Mutating a nanobody against a fungal EthD domain protein

The target was an EthD domain-containing protein from leotiomyceta.

Target sequence: MTFSILLFNYRKPGVTPAEFRAKCEALIPLIKEITGQHFPLAHTRRYLLRTEGKGETERNPTTPATVPRGSQADFDYDAIAELTFADQAAFGKFIALMQEPDNAKRIAEAEDEVMDKTKSGIVVLGETIVTTKD

Starting nanobody, numbered sequentially like the target: QVQLQESGGGLVQAGGSLRLSCAASGSIPDFWLLGWYRQAPGKLRELVAAIFQYDFTIYADSVKGRFTISRDNAKNTVYLQMNSLKAEDTAVYYCNAAALRGDSDEVYWGQGTQVTVSS

Computed backbone of the complex, before any changes:
């Protein structure tokens, strides 16, 4: 049974959506270098579509999300990442490498440029069920 | 500043039990991760067990069913109960914690405690 988590990521004040996306994508090679064979089976990043305009929230005053239904406040995060591991033990090996002092420092320095860690969230996924057209 | 201090290590016969403790002191934040890692000579440090918020736990396959991680938030202490010890469990055991301090994640490590399992 695979083990998957979702990460909810928020950009720092003053960071643009484009800058956030670029810097977050640059983290992936670093994470691959640090974790080697213990990198997740899949690391998926989904960025909200944000445009220039009058926002409704303090966090996103000039870059509203594109929200066909609902409120801007429901979508103040900038990205959802999904990481999938073969099992909990594989996740544990990944965590161990990310927590090594030199590795943790390198990741934190890169993340601190763009990520608001006070809003970070990680949740464990239960069952993932996929239905395809075919 | 946060300091992590391990205790409870030592020499034990195979099949025996040992309980490790790790006490946090100083300016203690809310830890979202507390864990035990171990490192045998010539090997990389590996996760043994971790406890997250709401008592979600994970274990290395090699210790599952034999080791139990727990915590006492009132004492700012995390424990590792180690049963049915094997020679392969011989290593330096490290306490580890992660917390948000201000607006940055910080990682803390103890100095380690030696566990030696004799035949």
């Amino acid at each position: 049974m695979t083990f998957s988590i979702l990460l909810f990521n928020y950009r720092k004040p003053g960071v643009t959506p484009a800058e956030f996306r670029a810097k977050c994508e640059a983290l992936i090679p670093l994470i691959k270098e640090i974790t080697g064979q213990h990198f997740p089976l899949a690391h998926t990043r989904r960025y909200l579509l944000r445009t220039e305009g009058k926002g409704e929230t303090e966090r996103n005053p000039t870059t509203p999300a594109t929200v066909p239904r609902g409120s801007q406040a429901d979508f103040d995060y900038d990205a959802i990442a999904e990481l999938t591991f073969a099992d909990q033990a594989a996740f544990g090996k990944f965590i161990a490498l990310m927590q090594e002092p030199d590795n943790a420092k390198r990741i934190a320095e890169a993340e601190d440029e763009v990520m608001d860690k006070t809003k970070s969230g990680i949740v464990v996924l239960g069952e993932t069920i996929v239905t395809t057209k075919d | 500043q946060v300091q992590l201090q391990e205790s409870g290590g030592g020499l034990v016969q195979a099949g025996g039990s040992l309980r490790l403790s790790c006490a946090a002191s100083g300016s203690i934040p809310d830890f979202w991760l507390l864990g035990w890692y171990r490192q045998a000579p010539g090997k990389l440090r590996e996760l043994v067990a971790a406890i997250f918020q709401y008592d979600f736990t994970i274990y290395a396959d090699s210790v599952k069913g034999r080791f139990t991680i727990s915590r006492d938030n009132a004492k700012n202490t995390v424990y590792l109960q180690m049963n049915s010890l094997k020679a392969e469990d011989t290593a330096v055991y490290y306490c580890n914690a992660a917390a948000l301090r201000g607006d940055s994640d910080e990682v803390y490590w103890g100095q380690g405690t030696q566990v030696t399992v004799s035949s």

All structures and binding effects described here were computed rather than measured.

The first variant, p.Ala98Gly, left predicted affinity essentially unchanged. This CDR3 position only grazed the target's Gln99, with or without its methyl group. Nearby, the binder's Leu100 moved from target Lys117 and Thr118 to Ile95 and Ile122, and its Arg101 gained a hydrogen bond to target Asn9. These exchanges brought no net benefit, and the starting design was retained.

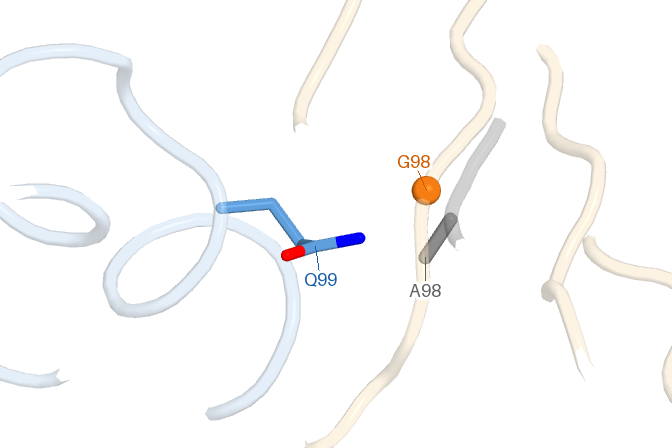
The p.Ala98Gly site beside target Gln99, with the old side chain gray, the new one orange and target residues blue. Only one of the repeated predictions is pictured each time, with dashes for its possible hydrogen bonds; only those that persist from model to model count as bonds in the text.

With p.Leu100Val + p.Asp103Asn, predicted affinity rose. In CDR3, Val100 rested against the target's Lys117 and Thr118 as leucine had. Asp103 had only brushed the target, whereas Asn103 formed hydrogen bonds to the backbone of target Met115 and Lys117. An amide can donate hydrogen bonds and carries no charge to repel the target's Asp112, so asparagine plausibly contributed, although neither mutation was tested alone. This became the best design so far.

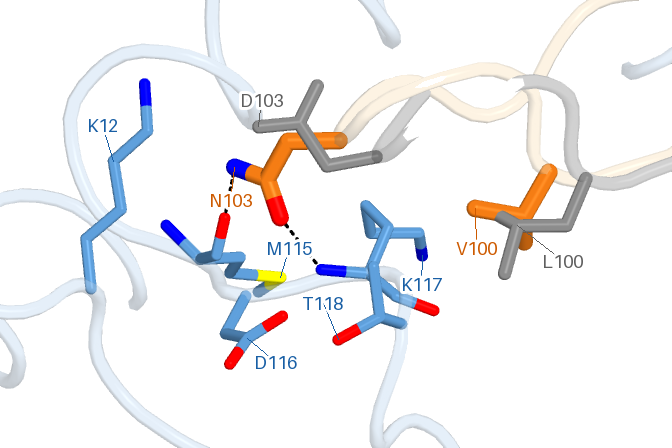
The p.Leu100Val and p.Asp103Asn sites with target Lys12 and Met115 through Thr118.

The CDR1 pair p.Leu33Met + p.Leu34Met was computed to be neutral and was not kept. Met33 reached the target's Ile95 as well as Gln99, while position 34 still had no lasting contact. The binder gained hydrogen bonds from Tyr37 to target Gln99 and from Asn103 to target Asp112, but its Val107 left target Ala104. Added contacts did not by themselves make a better design.

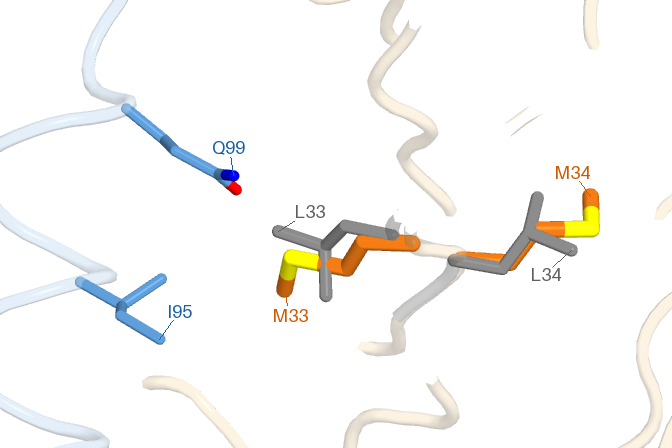
The p.Leu33Met and p.Leu34Met sites with target Ile95 and Gln99.

The mutation p.Ile58Thr was expected to hurt binding and was dropped. Ile58, in CDR2, had packed against the target's Gln88 and Phe91, but threonine barely reached Gln88. The binder's Phe56 picked up Gln88 without making good the loss. A smaller, polar side chain was probably a poor partner for the Phe91 ring.

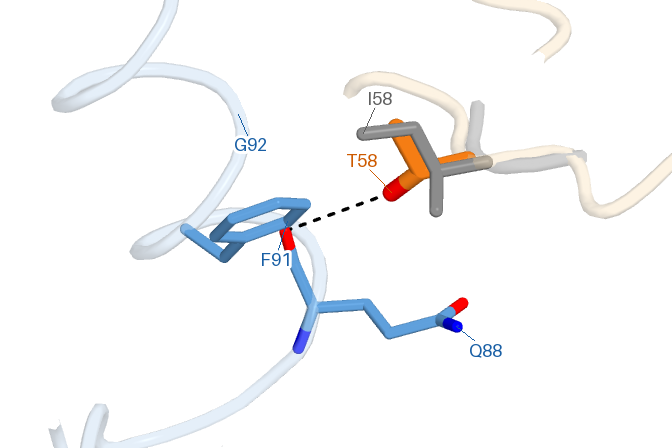
The p.Ile58Thr site with target Gln88, Phe91 and Gly92.

A large predicted loss followed p.Leu33Ser + p.Phe52Arg + p.Gly102Ala + p.Asp105Ala. No reliable binding arrangement emerged, so new contacts could not be assigned. Previously, binder Leu33, Phe52 and Asp105 had lain against target Gln99, Phe91 and Lys117, respectively, and Gly102 had skimmed target Thr118. Replacing hydrophobic residues with polar or charged ones may have undermined the interface, but no single mutation could be blamed.

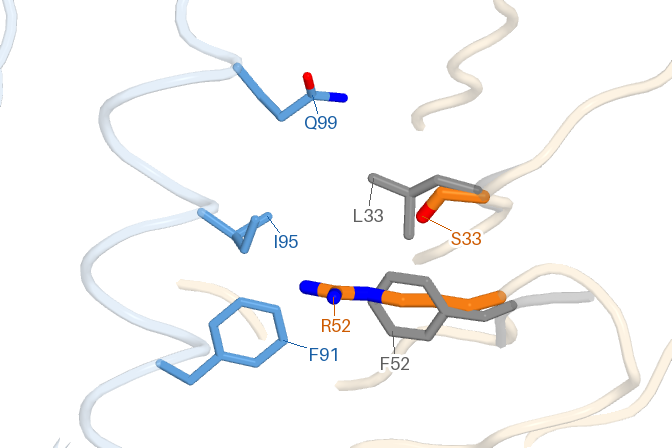
The p.Leu33Ser and p.Phe52Arg sites, overlaid on the earlier design's pose, with target Phe91, Ile95 and Gln99.

The calculation strongly disfavored p.Pro29Leu + p.Gln53Arg + p.Tyr54Gly + p.Glu106Val. These positions, spread across the CDRs, had no persistent target contact before or after, although the binder's Leu33 lost its contact with target Gln99. The contacts did not explain so large an effect. Removing a proline and introducing a glycine might have loosened the loops.

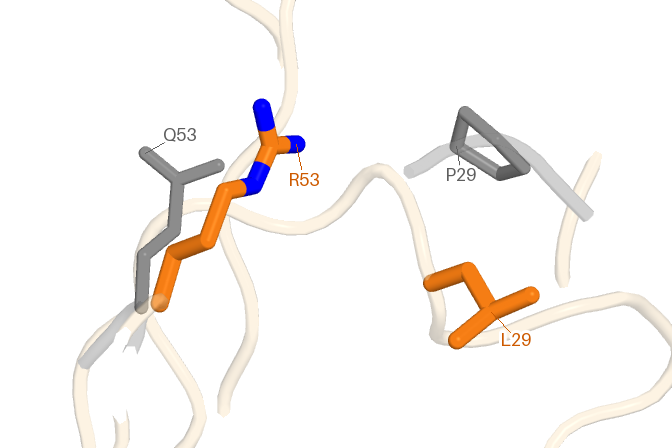
The p.Pro29Leu and p.Gln53Arg sites, with the old binder overlaid on the new pose and no target residue close enough to draw.

Predicted affinity fell with p.Leu33Met + p.Asp105Glu. Met33 again reached the target's Ile95, with binder Tyr37 bonding to target Gln99, and Glu105 lay against target Lys117 as aspartate had. However, the binder's Phe52 left target Phe91, and its Ser104 lost a hydrogen bond to target Asp112. Even conservative substitutions could apparently disturb neighboring contacts, and neither was kept.

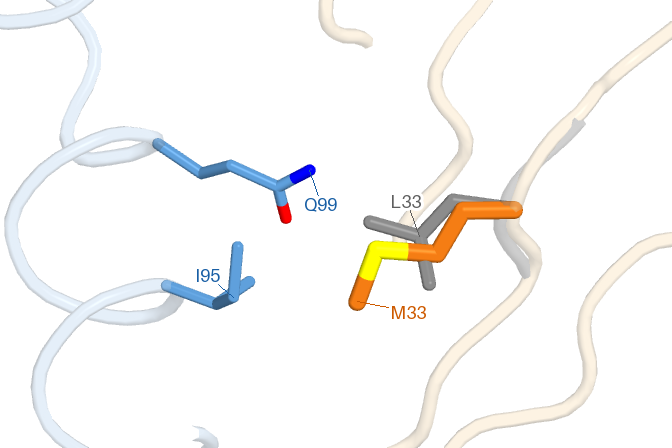
The p.Leu33Met site with target Ile95 and Gln99.

The single mutation p.Ser104Arg gave a predicted gain. In CDR3, serine had offered a hydrogen bond to the target's Asp112. Arginine formed a salt bridge with that residue and also lay along Ala108 and Glu109, suggesting that a long, positively charged side chain suited this acidic helix. The binder's Asn103 gained a hydrogen bond to Asp112, while its Val100 released target Thr118. Arg104 joined Val100 and Asn103 in the best design so far.

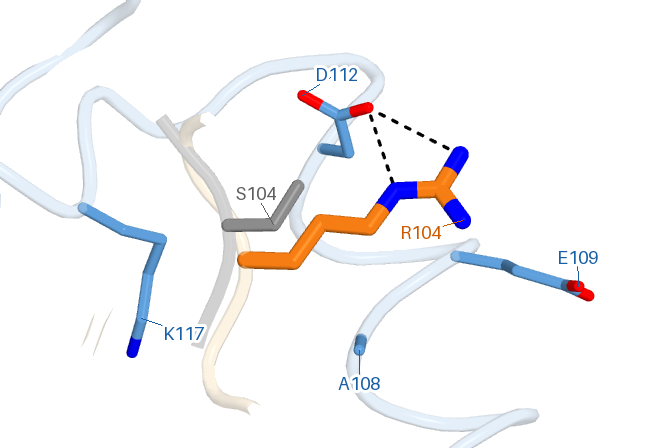
The p.Ser104Arg site with target Ala108, Glu109, Asp112 and Lys117.

The variant p.Thr57Leu + p.Ala97Gln + p.Asn103Glu + p.Arg104Tyr was computed to be highly unfavorable. Glu103 lost asparagine's hydrogen bonds and Tyr104 lost arginine's salt bridge, leaving only glancing contacts and an acidic side chain near the target's Asp112. Position 57 still just touched target Gln88, while Gln97 lacked alanine's faint contact with target Gln99. The contacts of binder Leu33 with Gln99 and binder Asp105 with target Lys117 also disappeared. Weakened CDR3 anchoring was a likely contributor.

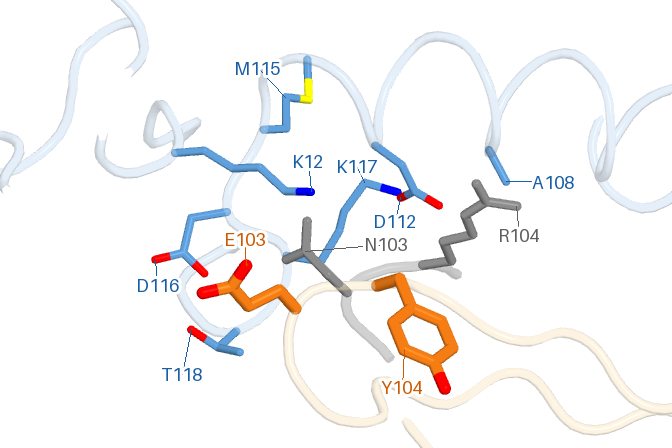
The p.Asn103Glu and p.Arg104Tyr sites with target Lys12, Ala108, Asp112 and Met115 through Thr118.

Combining p.Phe52Trp + p.Val100Ile + p.Arg104Thr + p.Asp105Lys produced a predicted loss. Trp52 kept the contact with target Phe91, and Ile100 added target Thr118 to Lys117. Thr104, however, made no sustained contact, and Lys105 gave up aspartate's salt bridge to Lys117, though it also removed a like-charge pairing with target Glu111. Binder Leu33, Asn103 and Val107 lost contacts too. The surviving packing apparently could not offset these losses.

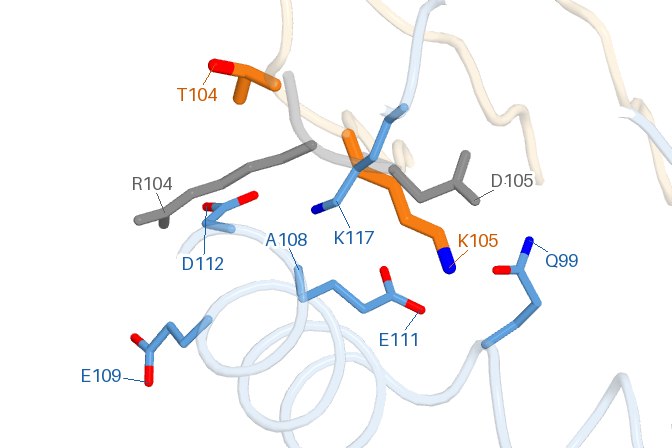
The p.Arg104Thr and p.Asp105Lys sites with target Gln99, Ala108, Glu109, Glu111, Asp112 and Lys117.

The set p.Ile58Val + p.Arg104Lys + p.Asp105Tyr + p.Val107Ile was also disfavored by the calculation. Val58 preserved isoleucine's contacts, and Ile107 kept target Gln99 but not Ala104. Tyr105 traded the salt bridge for packing on target Ala108, Glu111 and Lys117 and a hydrogen bond to Glu111. Lys104 merely grazed Lys117, and the binder's Asn103 lost its bonds to target Asp112 and Met115. In this combination, positive charge alone did not reproduce arginine's contacts.

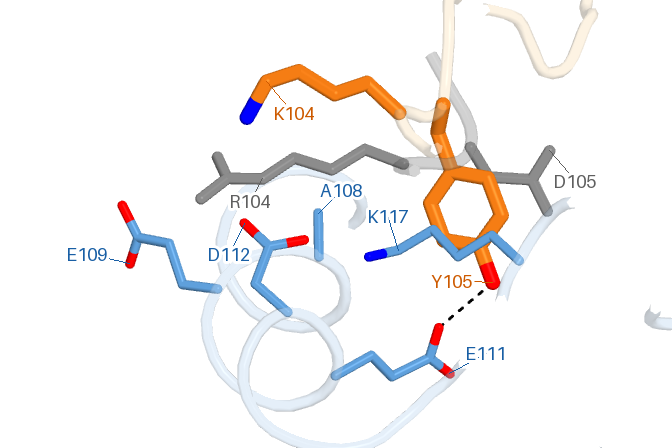
The p.Arg104Lys and p.Asp105Tyr sites with target Ala108, Glu109, Glu111, Asp112 and Lys117.

Predicted affinity fell sharply with p.Ile58Lys + p.Asn103Ala. The complex could not be modelled with confidence. Lysine put a charge where isoleucine had covered the target's Phe91, and alanine lacked the amide that had engaged target Asp112 and the neighboring loop. Either change could have been responsible.

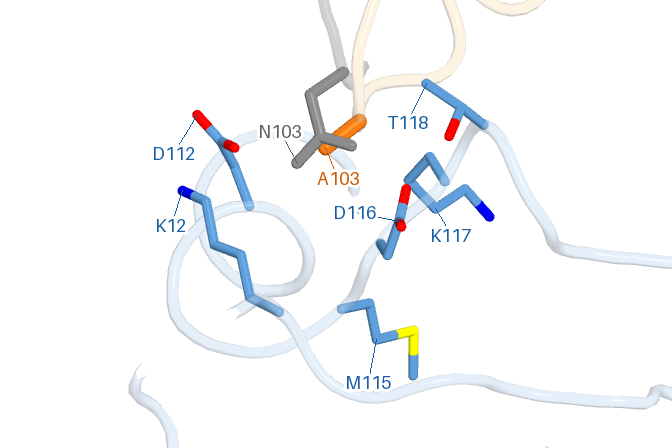
The p.Asn103Ala site, overlaid on the earlier design's pose, with target Lys12, Asp112 and Met115 through Thr118.

On its own, p.Ala97His was expected to hurt binding severely. Ala97, at the base of CDR3, had only brushed the target's Gln99. Histidine made no lasting contact, and the binder's Leu33 lost Gln99, as it had in the variant containing Gln97. Such small contact changes hardly accounted for the result, but a bulky residue here may have crowded the nanobody's own loops.

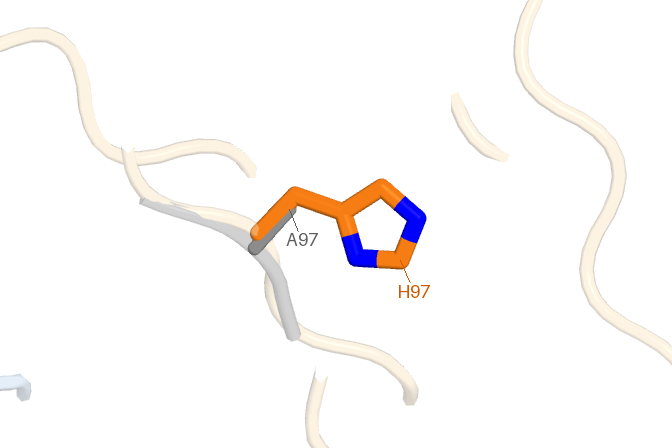
The p.Ala97His site, with no target residue close enough to draw.

For p.Leu33Met + p.Asp105Leu, the predicted loss was large. Met33 once more added target Ile95, but Leu105 abandoned the salt bridge to target Lys117 and scarcely touched Ala108. The binder's Phe52 left target Phe91, its Asn103 lost the bond to target Asp112, and its Arg104 left Ala108. Because Met33 had appeared in a neutral variant, leucine on this charged surface was the likelier cause, though it was not isolated.

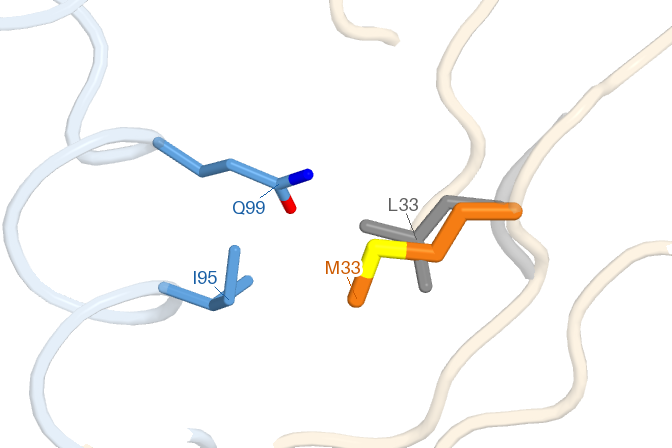
The p.Leu33Met site with target Ile95 and Gln99.

Predicted affinity rose with p.Leu33Ile + p.Val100Ile + p.Arg101Val + p.Glu106Val. Ile33 packed on the target's Ile95 instead of Gln99, binder Phe52 also reached Ile95, and binder Tyr37 formed a hydrogen bond to Gln99. Ile100 stayed against target Lys117, while positions 101 and 106 remained without steady contacts. The binder's Asp105 lost both its salt bridge to Lys117 and its unfavorable proximity to target Glu111, and its Trp109 left target Pro101. Better hydrophobic packing around Ile95 was a plausible explanation, but no mutation could be credited individually. All four were carried into the best design so far.

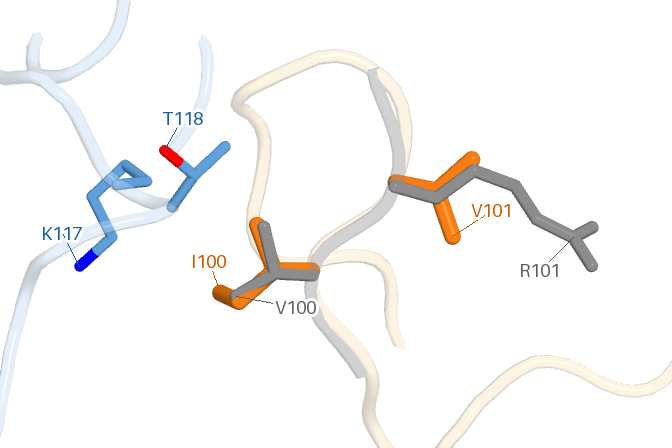
The p.Val100Ile and p.Arg101Val sites with target Lys117 and Thr118.

The mutation p.Phe52Tyr was computed to be unfavorable and was not kept. In CDR2, tyrosine retained the target's Phe91 but lost Ile95, as did the binder's Ile33. Binder Trp109 regained target Pro101, which did not compensate. The added hydroxyl probably fitted poorly in this hydrophobic cluster.

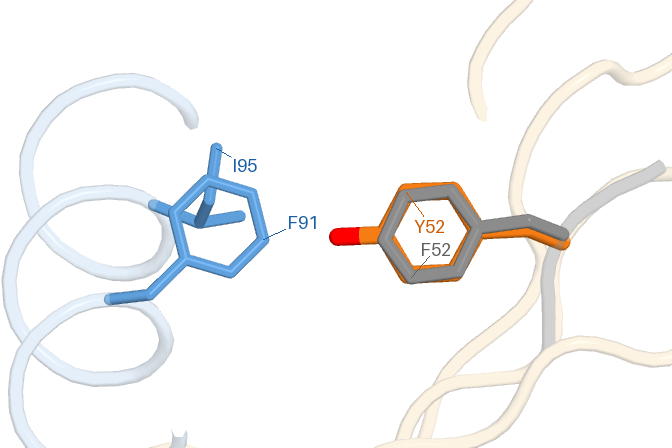
The p.Phe52Tyr site with target Phe91 and Ile95.

The calculation disfavored p.Pro29Leu + p.Phe52Trp + p.Tyr54Asp + p.Arg104Thr. Positions 29 and 54 still had no stable contacts. Trp52 kept target Phe91 but exchanged Ile95 for Val124, and binder Trp32 reached target Ile122 while Ile33 left Ile95. Thr104 only skimmed target Ala108 and could not form the salt bridge to Asp112. Losses at both sites may have contributed.

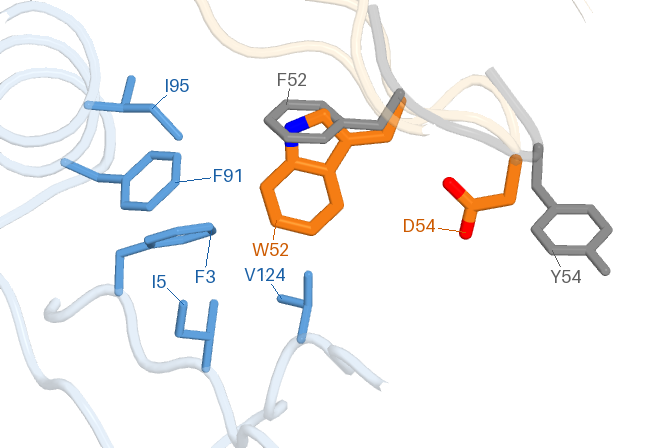
The p.Phe52Trp and p.Tyr54Asp sites with target Phe3, Ile5, Phe91, Ile95 and Val124.

The best design overall carried p.Leu33Ile + p.Leu100Ile + p.Arg101Val + p.Asp103Asn + p.Ser104Arg + p.Glu106Val. Its interface was modelled with confidence, and its predicted binding was far better than that of the starting nanobody.

Final sequence: QVQLQESGGGLVQAGGSLRLSCAASGSIPDFWILGWYRQAPGKLRELVAAIFQYDFTIYADSVKGRFTISRDNAKNTVYLQMNSLKAEDTAVYYCNAAAIVGNRDVVYWGQGTQVTVSS

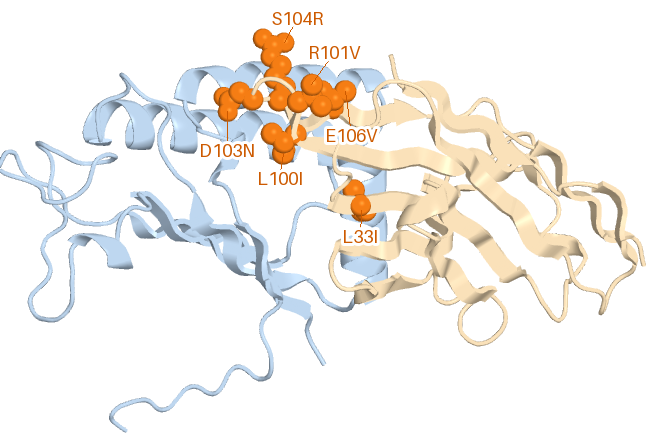
The final complex, with the target pale blue, the binder pale orange and side chains that differ from the start as orange spheres.

Against this target, the predictions favored hydrophobic cover for Phe91 and Ile95, supplied by binder Ile33, Phe52 and Ile58, with Phe56 resting on target Phe3 and Val124. Target Gln99 accepted hydrogen bonding from binder Tyr37, Asn96 and Trp109, and target Glu100 paired with binder Arg45. In CDR3, the predictions favored arginine at 104 to meet target Asp112, a neutral amide at 103 to bond with the backbone of target Met115 and Lys117, and an aliphatic residue at 100 against Lys117. They argued against polar replacements at binder positions 52 and 58, bulk at 97, and giving up Asn103 or Arg104. Every variant replacing binder Asp105 was also disfavored, but always alongside other mutations, and its salt bridge was absent from the best design.